Biochemist: The target is a MobA-like NTP transferase domain-containing protein from Coprothermobacter: MASSTAVVILCGGVSRRLGVSKALLQVKGKPLFKVVEENLSPLGLPVYLVSKVPFESGEIPLILDIFEADTPLAGVLTALSTLQYQNYLFTAVDMPVLPKEAVVPLLEYHCEHESSVFYSINGFLQPFPSLVQSSVVNHILTCYQHRFYKLTEVFSSIPHVLLPFMGDPNVFLNVNTWKDWEGFNSSAPNYCPMHEHFA

The starting antibody Fv, numbered sequentially along its heavy (H:) and light (L:) chains, is: VH: QVQLVQSGAEVKKPGSSVKVSCKSSGGTITGGRVSWVRQAPGQGLDWMGGINPVKQTPAYAQKFQGRVTISADIFSNTAYMELNSLTSEDTAVYFCARRKEDGTYPGLGVWGQGTTVTVSS VL: QSALTQPPAVSGTPGQRVTISCSGSDSILEARYINWYQQFPGTAPKLLIYSDNQRPSVVPDRFSGSKSGTSASLAISGLQSEDEAEYYCAALDYRLRANVFGGGTQLTVL

Predicted structure:
């Protein structure tokens, strides 16, 4: 039986620090959303952006978040409620160094277990990147309606399997730690490229 | 350590069926998807299908769809592959295989010893 | 035919470095991890390399895997007579939940 999966990049809303959506921050001469999309487009899966605010996204479909709370859970619920895929590979727009190799194990583990899949690092569930089955939409909605917005707690409460992450956790660096990582990179001799640590 | 032990060799006539068993020892069969791979004499590896024993959901290669049934019995810790309407082209060694342990990266790290099925008239 | 293409045979002499190629579409090679299997006559296959370039601890470090663009490769350095076997590349198709094996490469050690 064939299954369907879409990639969803959660862009959030206007950043108070930036005054614009973080998705538009320039990295490597491109908007952040495009950097993240290009990292994952070789998977050959449909890619969607979910955002609280509109912006020019070119050919990448942008879905406006239909839930008002300022939480990534609203974006997750929007994708689950408005798209018609069996599974969703969620990531955050602020992870510009996340390579496709770091998400392939989620897809493979899903093939084994037919469940939502989350990485664990030192026993702690990592909410992004993640694979979430559409079947949990009503549970997620219930969490949202009760104002339970913390993703690690929400995701721990749905049927799932944990996959220990065995690669280099620096692939999960967000925009803030990316600046720290770049500073480290410029001063470190022969820093190992993060793709050598992909699981 | 998980080991997979398969049923013994079989000689079958064309038109009949064969059912091969794959028993897990040293661990439960529920630790991952069990795959079935066959190899005809002098030929390569041919993935037939697999089953998630927890969900009881088989997947089949298109080539075998409609002729193969893959099942798992959690109580006996055993997976089964049944192939119907046998022809001489089905003469092969049939392997079961799975990942070595849950929570590791992918790959078929544990293999049964193989079951030779000979189809002759 | 298999979506993964391997040469049917390669040969080398002891001590030599040999490579075995595995090619396929961009949608397979870029989107999928490649695993490698070694099989001696009359035995079950053995996982040799997983996730493109990772080696199980029991596999000697003279075996290495790599992947670039449209091709994956298994390299064997310091070739030994015991390396004479059939070698297969493989990938998982997530949509069909199906393993795909290459056609196999017979390595002969002269």
């Amino acid at each position: 039986m064939a299954s369907s999966t879409a990639v969803v990049i959660l862009c959030g809303g206007v950043s108070r620090r930036l005054g614009v959506s973080k998705a538009l921050l320039q990295v490597k001469g491109k908007p952040l959303f495009k950097v993240v999309e290009e990292n994952l487009s070789p998977l050959g899966l449909p890619v969607y952006l979910v955002s609280k605010v509109p912006f020019e996204s070119g050919e990448i479909p942008l879905i406006l978040d239909i839930f008002e709370a300022d939480t990534p859970l609203a974006g997750v619920l929007t994708a689950l409620s408005t798209l018609q895929y069996q599974n969703y590979l969620f990531t955050a727009v602020d992870m510009p160094v996340l390579p496709k190799e770091a998400v392939v194990p989620l897809l493979e583990y899903h093939c084994e277990h037919e469940s939502s899949v989350f990485y664990s690092i030192n026993g702690f569930l990592q909410p992004f990147p993640s694979l979430v089955q559409s079947s949990v939409v009503n549970h997620i909605l219930t969490c949202y309606q009760h104002r339970f917005y913390k993703l690690t707690e929400v995701f721990s409460s749905i049927p799932h399997v944990l996959l220990p992450f065995m690669g280099d956790p620096n692939v999960f660096l967000n925009v803030n730690t990316w600046k720290d990582w770049e500073g480290f990179n410029s001063s470190a001799p022969n820093y190992c490229p993060m793709h050598e640590h992909f699981a | 350590q998980v080991q997979l032990v398969q049923s013994g060799a079989e000689v079958k006539k064309p038109g009949s069926s064969v059912k091969v068993s794959c028993k897990s020892s040293g661990g439960t069969i529920t630790g991952g998807r069990v795959s079935w791979v066959r190899q005809a004499p002098g030929q390569g590896l041919d993935w037939m299908g697999g089953i998630n024993p927890v969900k009881q959901t088989p997947a089949y290669a298109q080539k075998f769809q409609g002729r193969v049934t893959i099942s798992a019995d959690i109580f006996s810790n055993t997976a089964y592959m049944e192939l119907n309407s046998l022809t001489s082209e089905d003469t092969a060694v049939y392997f079961c295989a799975r990942r070595k342990e849950d929570g590791t990266y992918p790959g078929l790290g544990v293999w049964g010893q193989g079951t030779t099925v000979t189809v002759s008239s | 035919q298999s979506a993964l293409t391997q040469p049917p045979a390669v040969s080398g002499t002891p001590g030599q470095r040999v490579t075995i190629s595995c090619s396929g579409s961009d949608s397979i090679l870029e989107a999928r991890y490649i695993n490698w299997y070694q099989q001696f006559p009359g035995t079950a296959p053995k996982l040799l390399i997983y996730s493109d370039n990772q080696r199980p601890s029991v596999v000697p470090d003279r075996f290495s895997g790599s992947k670039s663009g449209t091709s994956a490769s298994l390299a064997i350095s310091g070739l030994q007579s015991e390396d004479e076997a059939e070698y297969y590349c493989a990938a998982l198709d997530y949509r069909l939940r199906a393993n795909v094996f290459g056609g196999g490469t017979q390595l002969t050690v002269l």

Structural biologist: Every structure and outcome here is a computational prediction, not an assay result.

Biochemist: Imagine changing H:Lys55 to His in CDR-H2 and L:Leu92 to Tyr in CDR-L3. The lysine rests against target Glu114, the leucine against Glu108 and Cys111. How would affinity compare?

Structural biologist: Predicted affinity is far lower, and no reliable binding arrangement emerges. Histidine may give up a useful positive charge near Glu114, or tyrosine may crowd the target helix.

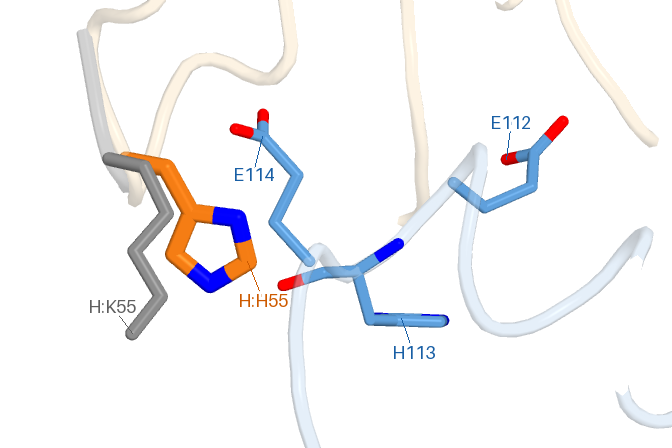
H:Lys55 (gray) to His (orange), laid onto the earlier pose, near target Glu112, His113 and Glu114 (blue). Throughout, dashed lines are the polar contacts of just the one model drawn; the discussion ignores those that don't recur across predictions.

Biochemist: Do H:Tyr105 to Phe and L:Arg95 to Gln weaken binding? The CDR-H3 tyrosine has no consistent contact, and the arginine grazes target residues Met1 to Ser3.

Structural biologist: Yes, the prediction is much weaker. H:Phe105 lies against Glu108, Tyr109 and Glu112, and L:Gln95 hydrogen-bonds to the backbone of Ser3 and Thr5, but H:Asp102 loses its bond to His113. Covering glutamates with a nonpolar ring may be costly.

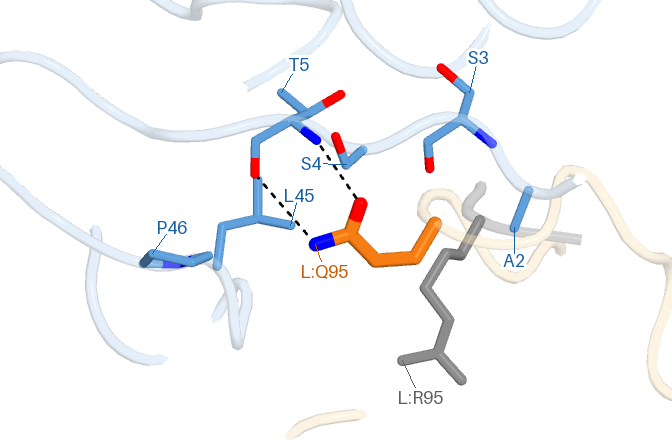
L:Arg95 to Gln, with target Ala2 to Thr5, Leu45 and Pro46.

Biochemist: H:Gly103 hydrogen-bonds through its backbone to target Tyr109. With H:Gly103 to Pro and L:Leu92 to Phe, is the variant a weaker or stronger partner?

Structural biologist: Weaker, the prediction suggests. L:Phe92 keeps the leucine's partners, Glu108 and Cys111. H:Pro103 meets Tyr109 and Pro164, but the glycine's bond goes, as does H:Asp102's to His113. Proline lacks an amide hydrogen and restricts the backbone, which could unsettle CDR-H3.

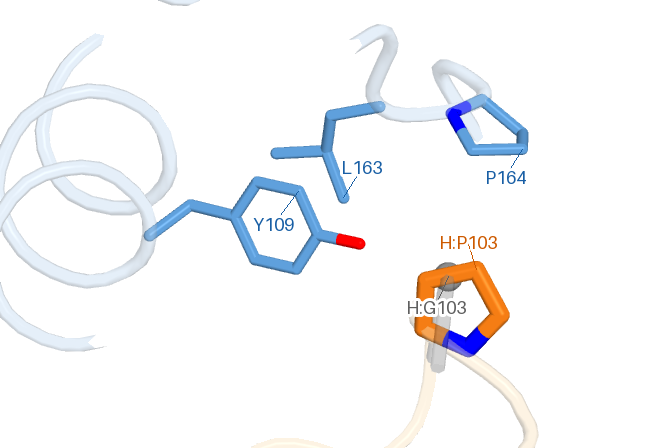
H:Gly103 to Pro, with target Tyr109, Leu163 and Pro164.

Biochemist: Suppose we change the noncontacting H:Tyr105 to Trp, and L:Leu92, over Glu108 and Cys111, to Ile. Where does affinity land?

Structural biologist: Far lower in the model. The tryptophan finds no lasting partner, and isoleucine keeps only Cys111. L:Tyr33 picks up Glu108, but H:Asn52, H:Asp102 and H:Gly103 each lose a hydrogen bond. Extra bulk or altered branching may shift the heavy chain's fit.

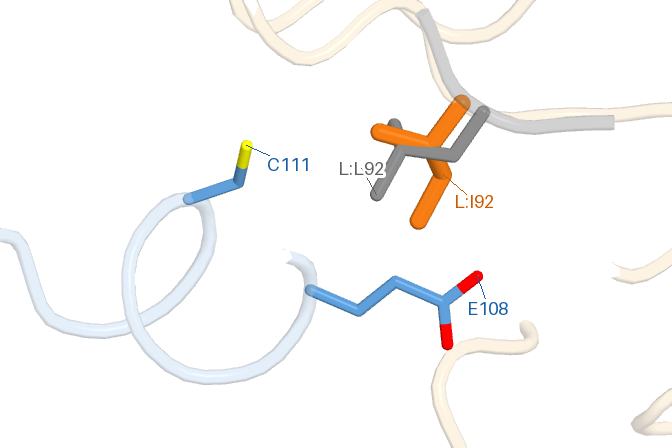
L:Leu92 to Ile, with target Glu108 and Cys111.

Biochemist: Would H:Asp102 to Ile with H:Gly103 to Thr make a weaker binder? Both original residues hydrogen-bond to Tyr109, and the aspartate also to His113.

Structural biologist: Yes, much weaker by prediction, with no dependable placement on the target. Isoleucine's side chain cannot hydrogen-bond, and two adjacent beta-branched residues may constrain the loop.

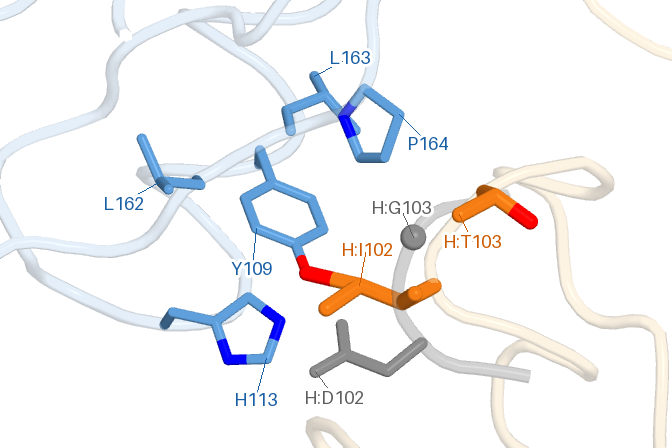
H:Asp102 to Ile and H:Gly103 to Thr, with target Tyr109, His113 and Leu162 to Pro164.

Biochemist: Take H:Asp102 to Gln with L:Arg97 to Lys. The aspartate bonds to Tyr109 and His113, while the arginine lies on Cys111 and forms a salt bridge with Glu114. Weaker or stronger?

Structural biologist: Much weaker as computed, and the binding mode is uncertain. Lysine keeps the charge but lacks arginine's flat, multiply bonding tip, while glutamine is longer than aspartate and neutral. Either difference could matter.

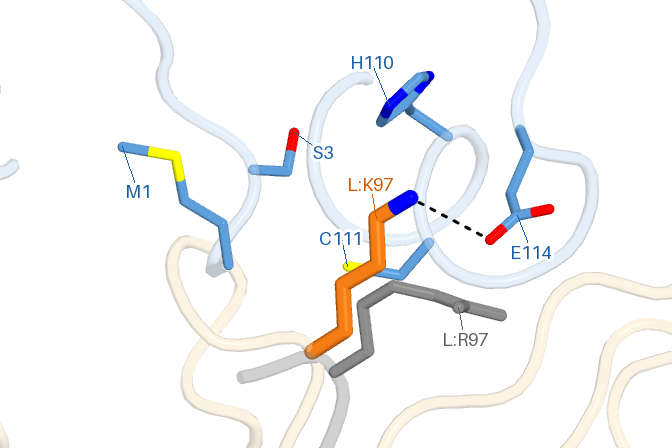
L:Arg97 to Lys, with target Met1, Ser3, His110, Cys111 and Glu114.

Biochemist: H:Lys55 and L:Arg97 both touch Glu114. How would affinity compare with H:Lys55 to Trp and L:Arg97 to Tyr?

Structural biologist: It is expected to be far lower, and the model cannot settle on a complex. Removing two positive charges beside an acidic target residue is a plausible cause.

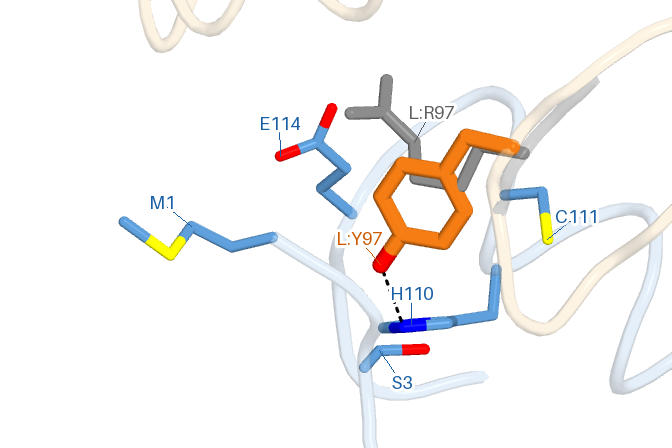
L:Arg97 to Tyr, with target Met1, Ser3, His110, Cys111 and Glu114.

Biochemist: H:Asn52, in CDR-H2, hydrogen-bonds to Glu114 and the backbone of Glu112 and His113. Does H:Asn52 to Leu weaken binding, paired with changing the salt-bridging L:Arg97 to Trp?

Structural biologist: Yes, the predicted loss is large, with no trustworthy geometry to inspect. Leucine is near asparagine's size but nonpolar, and tryptophan is uncharged, so Glu114 probably loses two polar partners.

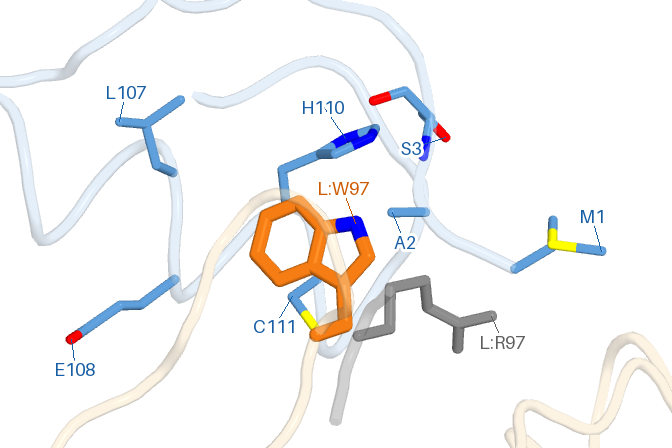
L:Arg97 to Trp, with target Met1 to Ser3, Leu107, Glu108, His110 and Cys111.

Biochemist: What about H:Asn52 to Gly and L:Arg95 to Gly, replacing the partner of Glu112, His113 and Glu114 and the residue brushing the target's N-terminus? Stronger or weaker?

Structural biologist: Far weaker, going by the prediction, and the docking is unresolved. Glycine removes the asparagine's amide and may loosen both loops.

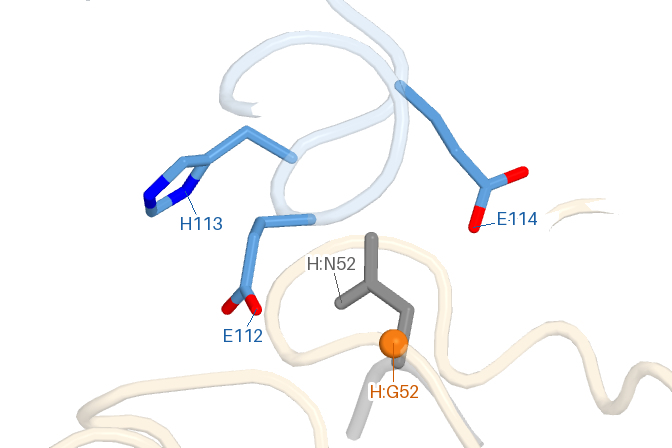
H:Asn52 to Gly, laid onto the earlier pose, with target Glu112, His113 and Glu114.

Biochemist: Picture H:Pro58 to Thr with H:Gly103 to Ser. The CDR-H2 proline stays clear of the target, and the glycine has its backbone bond to Tyr109. How does affinity compare?

Structural biologist: Predicted affinity is higher, making this the best design so far. Neither new residue holds a contact, but H:Thr104 gains Leu163, L:Tyr33 gains Glu108 and L:Leu96 gains Ala2. Meanwhile H:Asn52 releases His113, H:Lys55 leaves Glu114 and H:Arg99 leaves Tyr109. The loops may settle differently, though neither change can be credited alone.

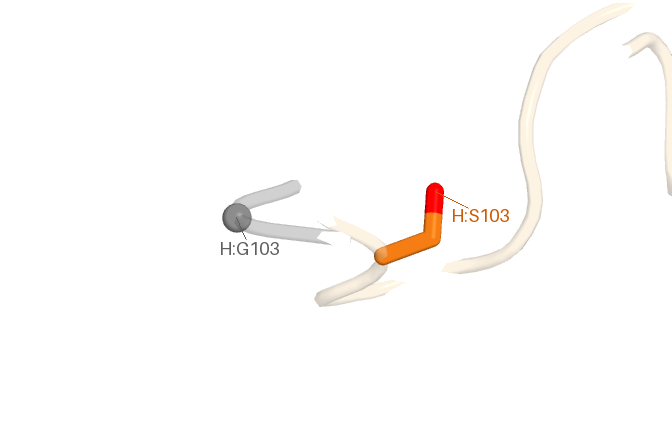
H:Gly103 to Ser, with the old binder laid onto the new pose and no target residue close enough to draw.

Biochemist: On that background, would H:Arg33 to Gln and H:Thr57 to Tyr weaken binding? The CDR-H1 arginine touches Glu112 and bonds to it through its backbone, and the threonine hydrogen-bonds to Glu114.

Structural biologist: Yes, binding is modelled as much weaker, without a credible bound position. Glutamine removes a positive charge near Glu112, and tyrosine may be too long to replace threonine's hydroxyl.

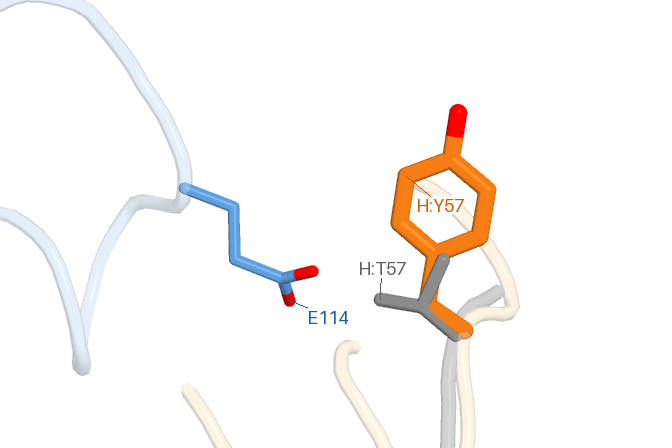
H:Thr57 to Tyr, laid onto the earlier pose, with target Glu114.

Biochemist: L:Tyr94 now sits against Leu107 and Cys111, while L:Arg95 touches Ala2 and shares a backbone bond with Ser3. Is a variant with L:Tyr94 to Phe and L:Arg95 to Gln weaker or stronger?

Structural biologist: Apparently neither: predicted binding is about equal, so the changes are not kept. Phenylalanine retains both contacts and adds Glu108. Glutamine keeps the Ser3 bond, which needs no particular side chain, though both it and L:Leu96 are now off Ala2. Preserving the ring and backbone bond seems sufficient here.

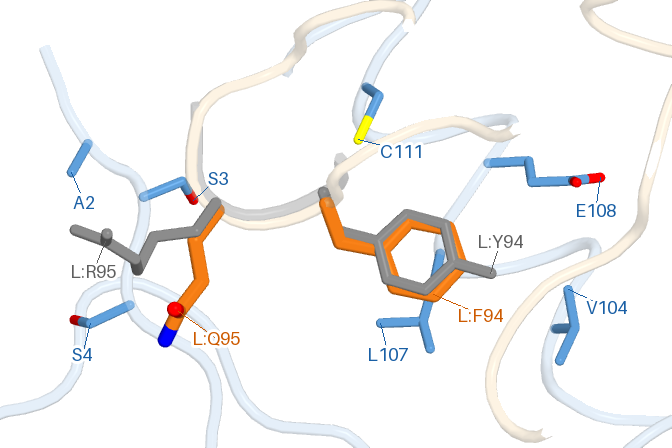
L:Tyr94 to Phe and L:Arg95 to Gln, with target Ala2 to Ser4, Val104, Leu107, Glu108 and Cys111.

Biochemist: Imagine H:Lys100 to Arg and H:Tyr105 to Ser, at CDR-H3 positions with no persistent target contact. What happens to affinity?

Structural biologist: It rises in the prediction, and both changes join the best design so far. Neither residue engages the target, but H:Thr104 now also rests on Tyr109. A smaller residue at H:105 may let the loop settle, consistent with the phenylalanine and tryptophan variants, although the arginine could equally be responsible.

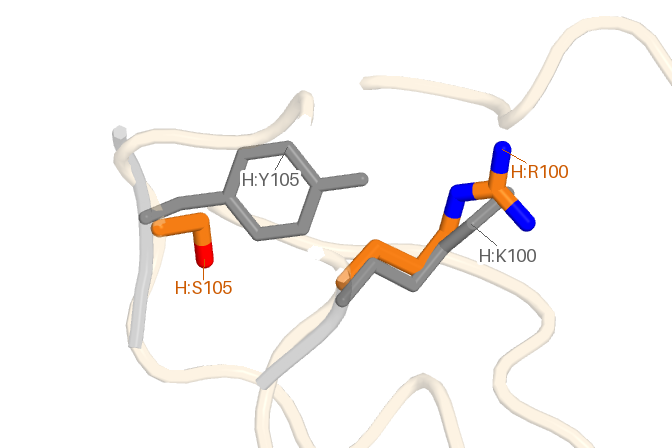
H:Lys100 to Arg and H:Tyr105 to Ser, with no target residue close enough to draw.

Biochemist: Do H:Gly32 to Ala and L:Arg32 to Leu make a weaker binder? The glycine in CDR-H1 skims Glu112, and the arginine in CDR-L1 has no regular partner.

Structural biologist: No, a stronger one by prediction, so this becomes the best design so far. The alanine still only skims Glu112, and the leucine makes no firm contact. However, L:Glu30 gains target Lys100, and L:Tyr94 meets Leu43 and hydrogen-bonds to its backbone. L:Tyr94 leaves Cys111, L:Tyr33 leaves Glu108, and H:Arg33 stops nestling against Glu112. The effect looks indirect, perhaps through a firmer CDR-H1 or a repositioned light chain.

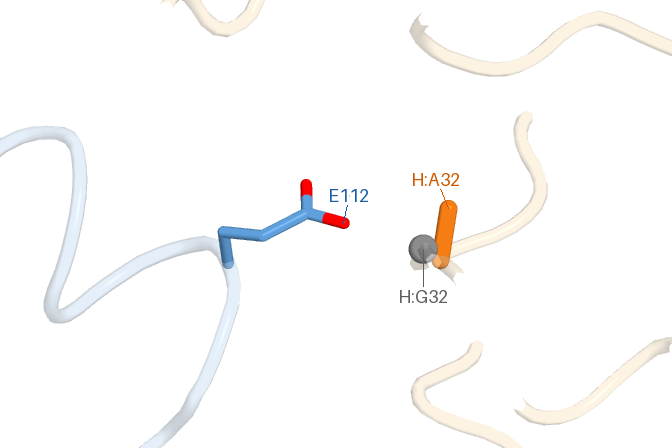
H:Gly32 to Ala, with target Glu112.

Biochemist: L:Leu92 still covers Glu108 and Cys111. L:Tyr94, besides that backbone bond, lies among Leu43, Leu45, Val104 and Leu107. Do L:Leu92 to Arg and L:Tyr94 to Phe give a weaker or stronger partner?

Structural biologist: Much weaker, the model indicates, and it finds no convincing complex. Arginine may fit poorly despite the nearby glutamate. Phenylalanine was tolerated earlier, but the hydroxyl it removes may matter now that the tyrosine bonds to Leu43.

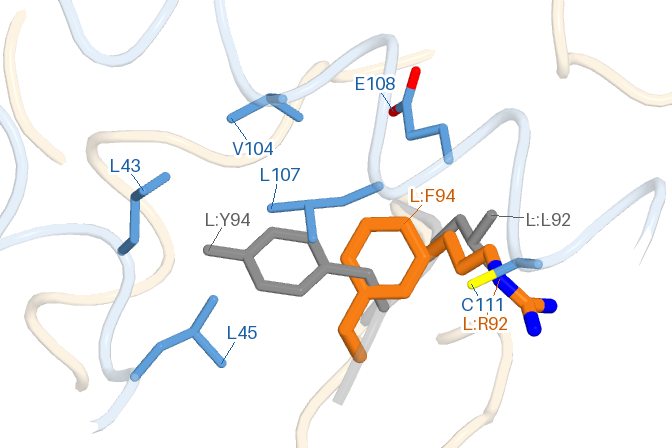
L:Tyr94 to Phe and L:Leu92 to Arg, laid onto the earlier pose, with target Leu43, Leu45, Val104, Leu107, Glu108 and Cys111.

Biochemist: Consider H:Ala32 to Asn with H:Asn52 to Gly. The alanine brushes Glu112, and the original asparagine touches and hydrogen-bonds to Glu114. How would affinity compare?

Structural biologist: Computed affinity is far lower. H:Asn32 likewise just brushes Glu112, while H:Gly52 loses hold of Glu114. The missing amide is a likely cause, matching the other variants at H:52, though none isolates it.

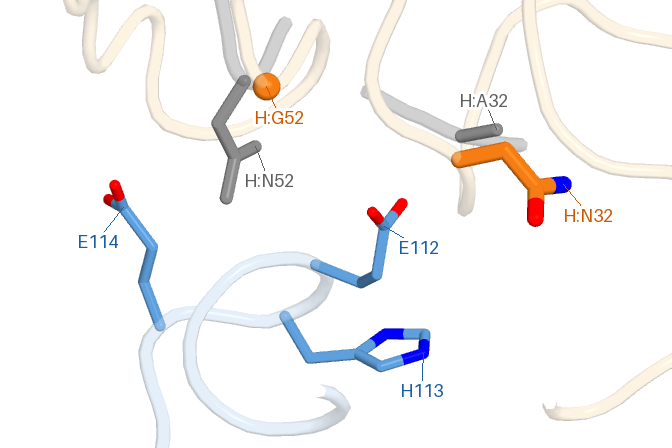
H:Asn52 to Gly and H:Ala32 to Asn, with target Glu112, His113 and Glu114.

Biochemist: Which design is best overall?

Structural biologist: The one combining H:Gly32 to Ala, H:Pro58 to Thr, H:Lys100 to Arg, H:Gly103 to Ser, H:Tyr105 to Ser and L:Arg32 to Leu. It is predicted to bind far better than the start, with a confidently modelled interface: VH: QVQLVQSGAEVKKPGSSVKVSCKSSGGTITGARVSWVRQAPGQGLDWMGGINPVKQTTAYAQKFQGRVTISADIFSNTAYMELNSLTSEDTAVYFCARRREDSTSPGLGVWGQGTTVTVSS VL: QSALTQPPAVSGTPGQRVTISCSGSDSILEALYINWYQQFPGTAPKLLIYSDNQRPSVVPDRFSGSKSGTSASLAISGLQSEDEAEYYCAALDYRLRANVFGGGTQLTVL

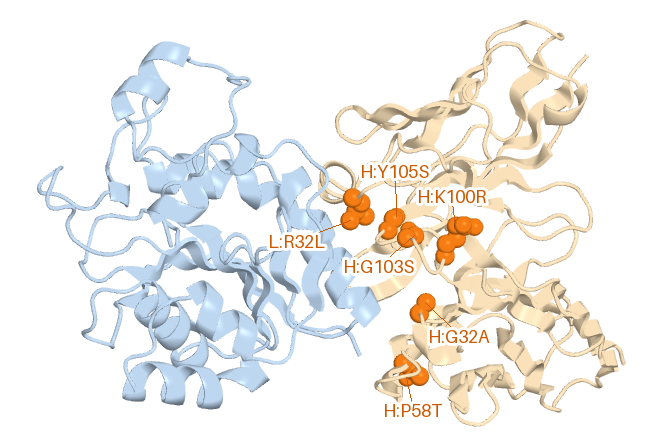
The final complex, target pale blue and binder pale orange, with side chains that differ from the start as orange spheres.

Biochemist: What does this target want from a binder?

Structural biologist: The predictions favor polar and positive partners for its glutamates. Glu114 takes hydrogen bonds from H:Asn52 and H:Thr57 and a salt bridge from L:Arg97. Glu112 takes a salt bridge from H:Arg99 and a backbone bond from H:Arg33. Target Lys100 pairs with the acidic L:Glu30.

The more hydrophobic stretch suits tyrosines, which combine a ring with a hydrogen bond: L:Tyr94 among Leu43, Leu45, Val104 and Leu107, and L:Tyr33 along Glu101, Val104 and Pro105. Leucine is favored at L:92, over Glu108 and Cys111, while the compact H:Thr104 covers Tyr109 and Leu163.

The predicted gains come from positions with little direct contact in the final complex. Since changes always come in pairs, individual preferences remain inferences, but the predictions argue against enlarging L:92, putting tryptophan or phenylalanine at H:105, or stripping away the polar and charged groups around Glu114.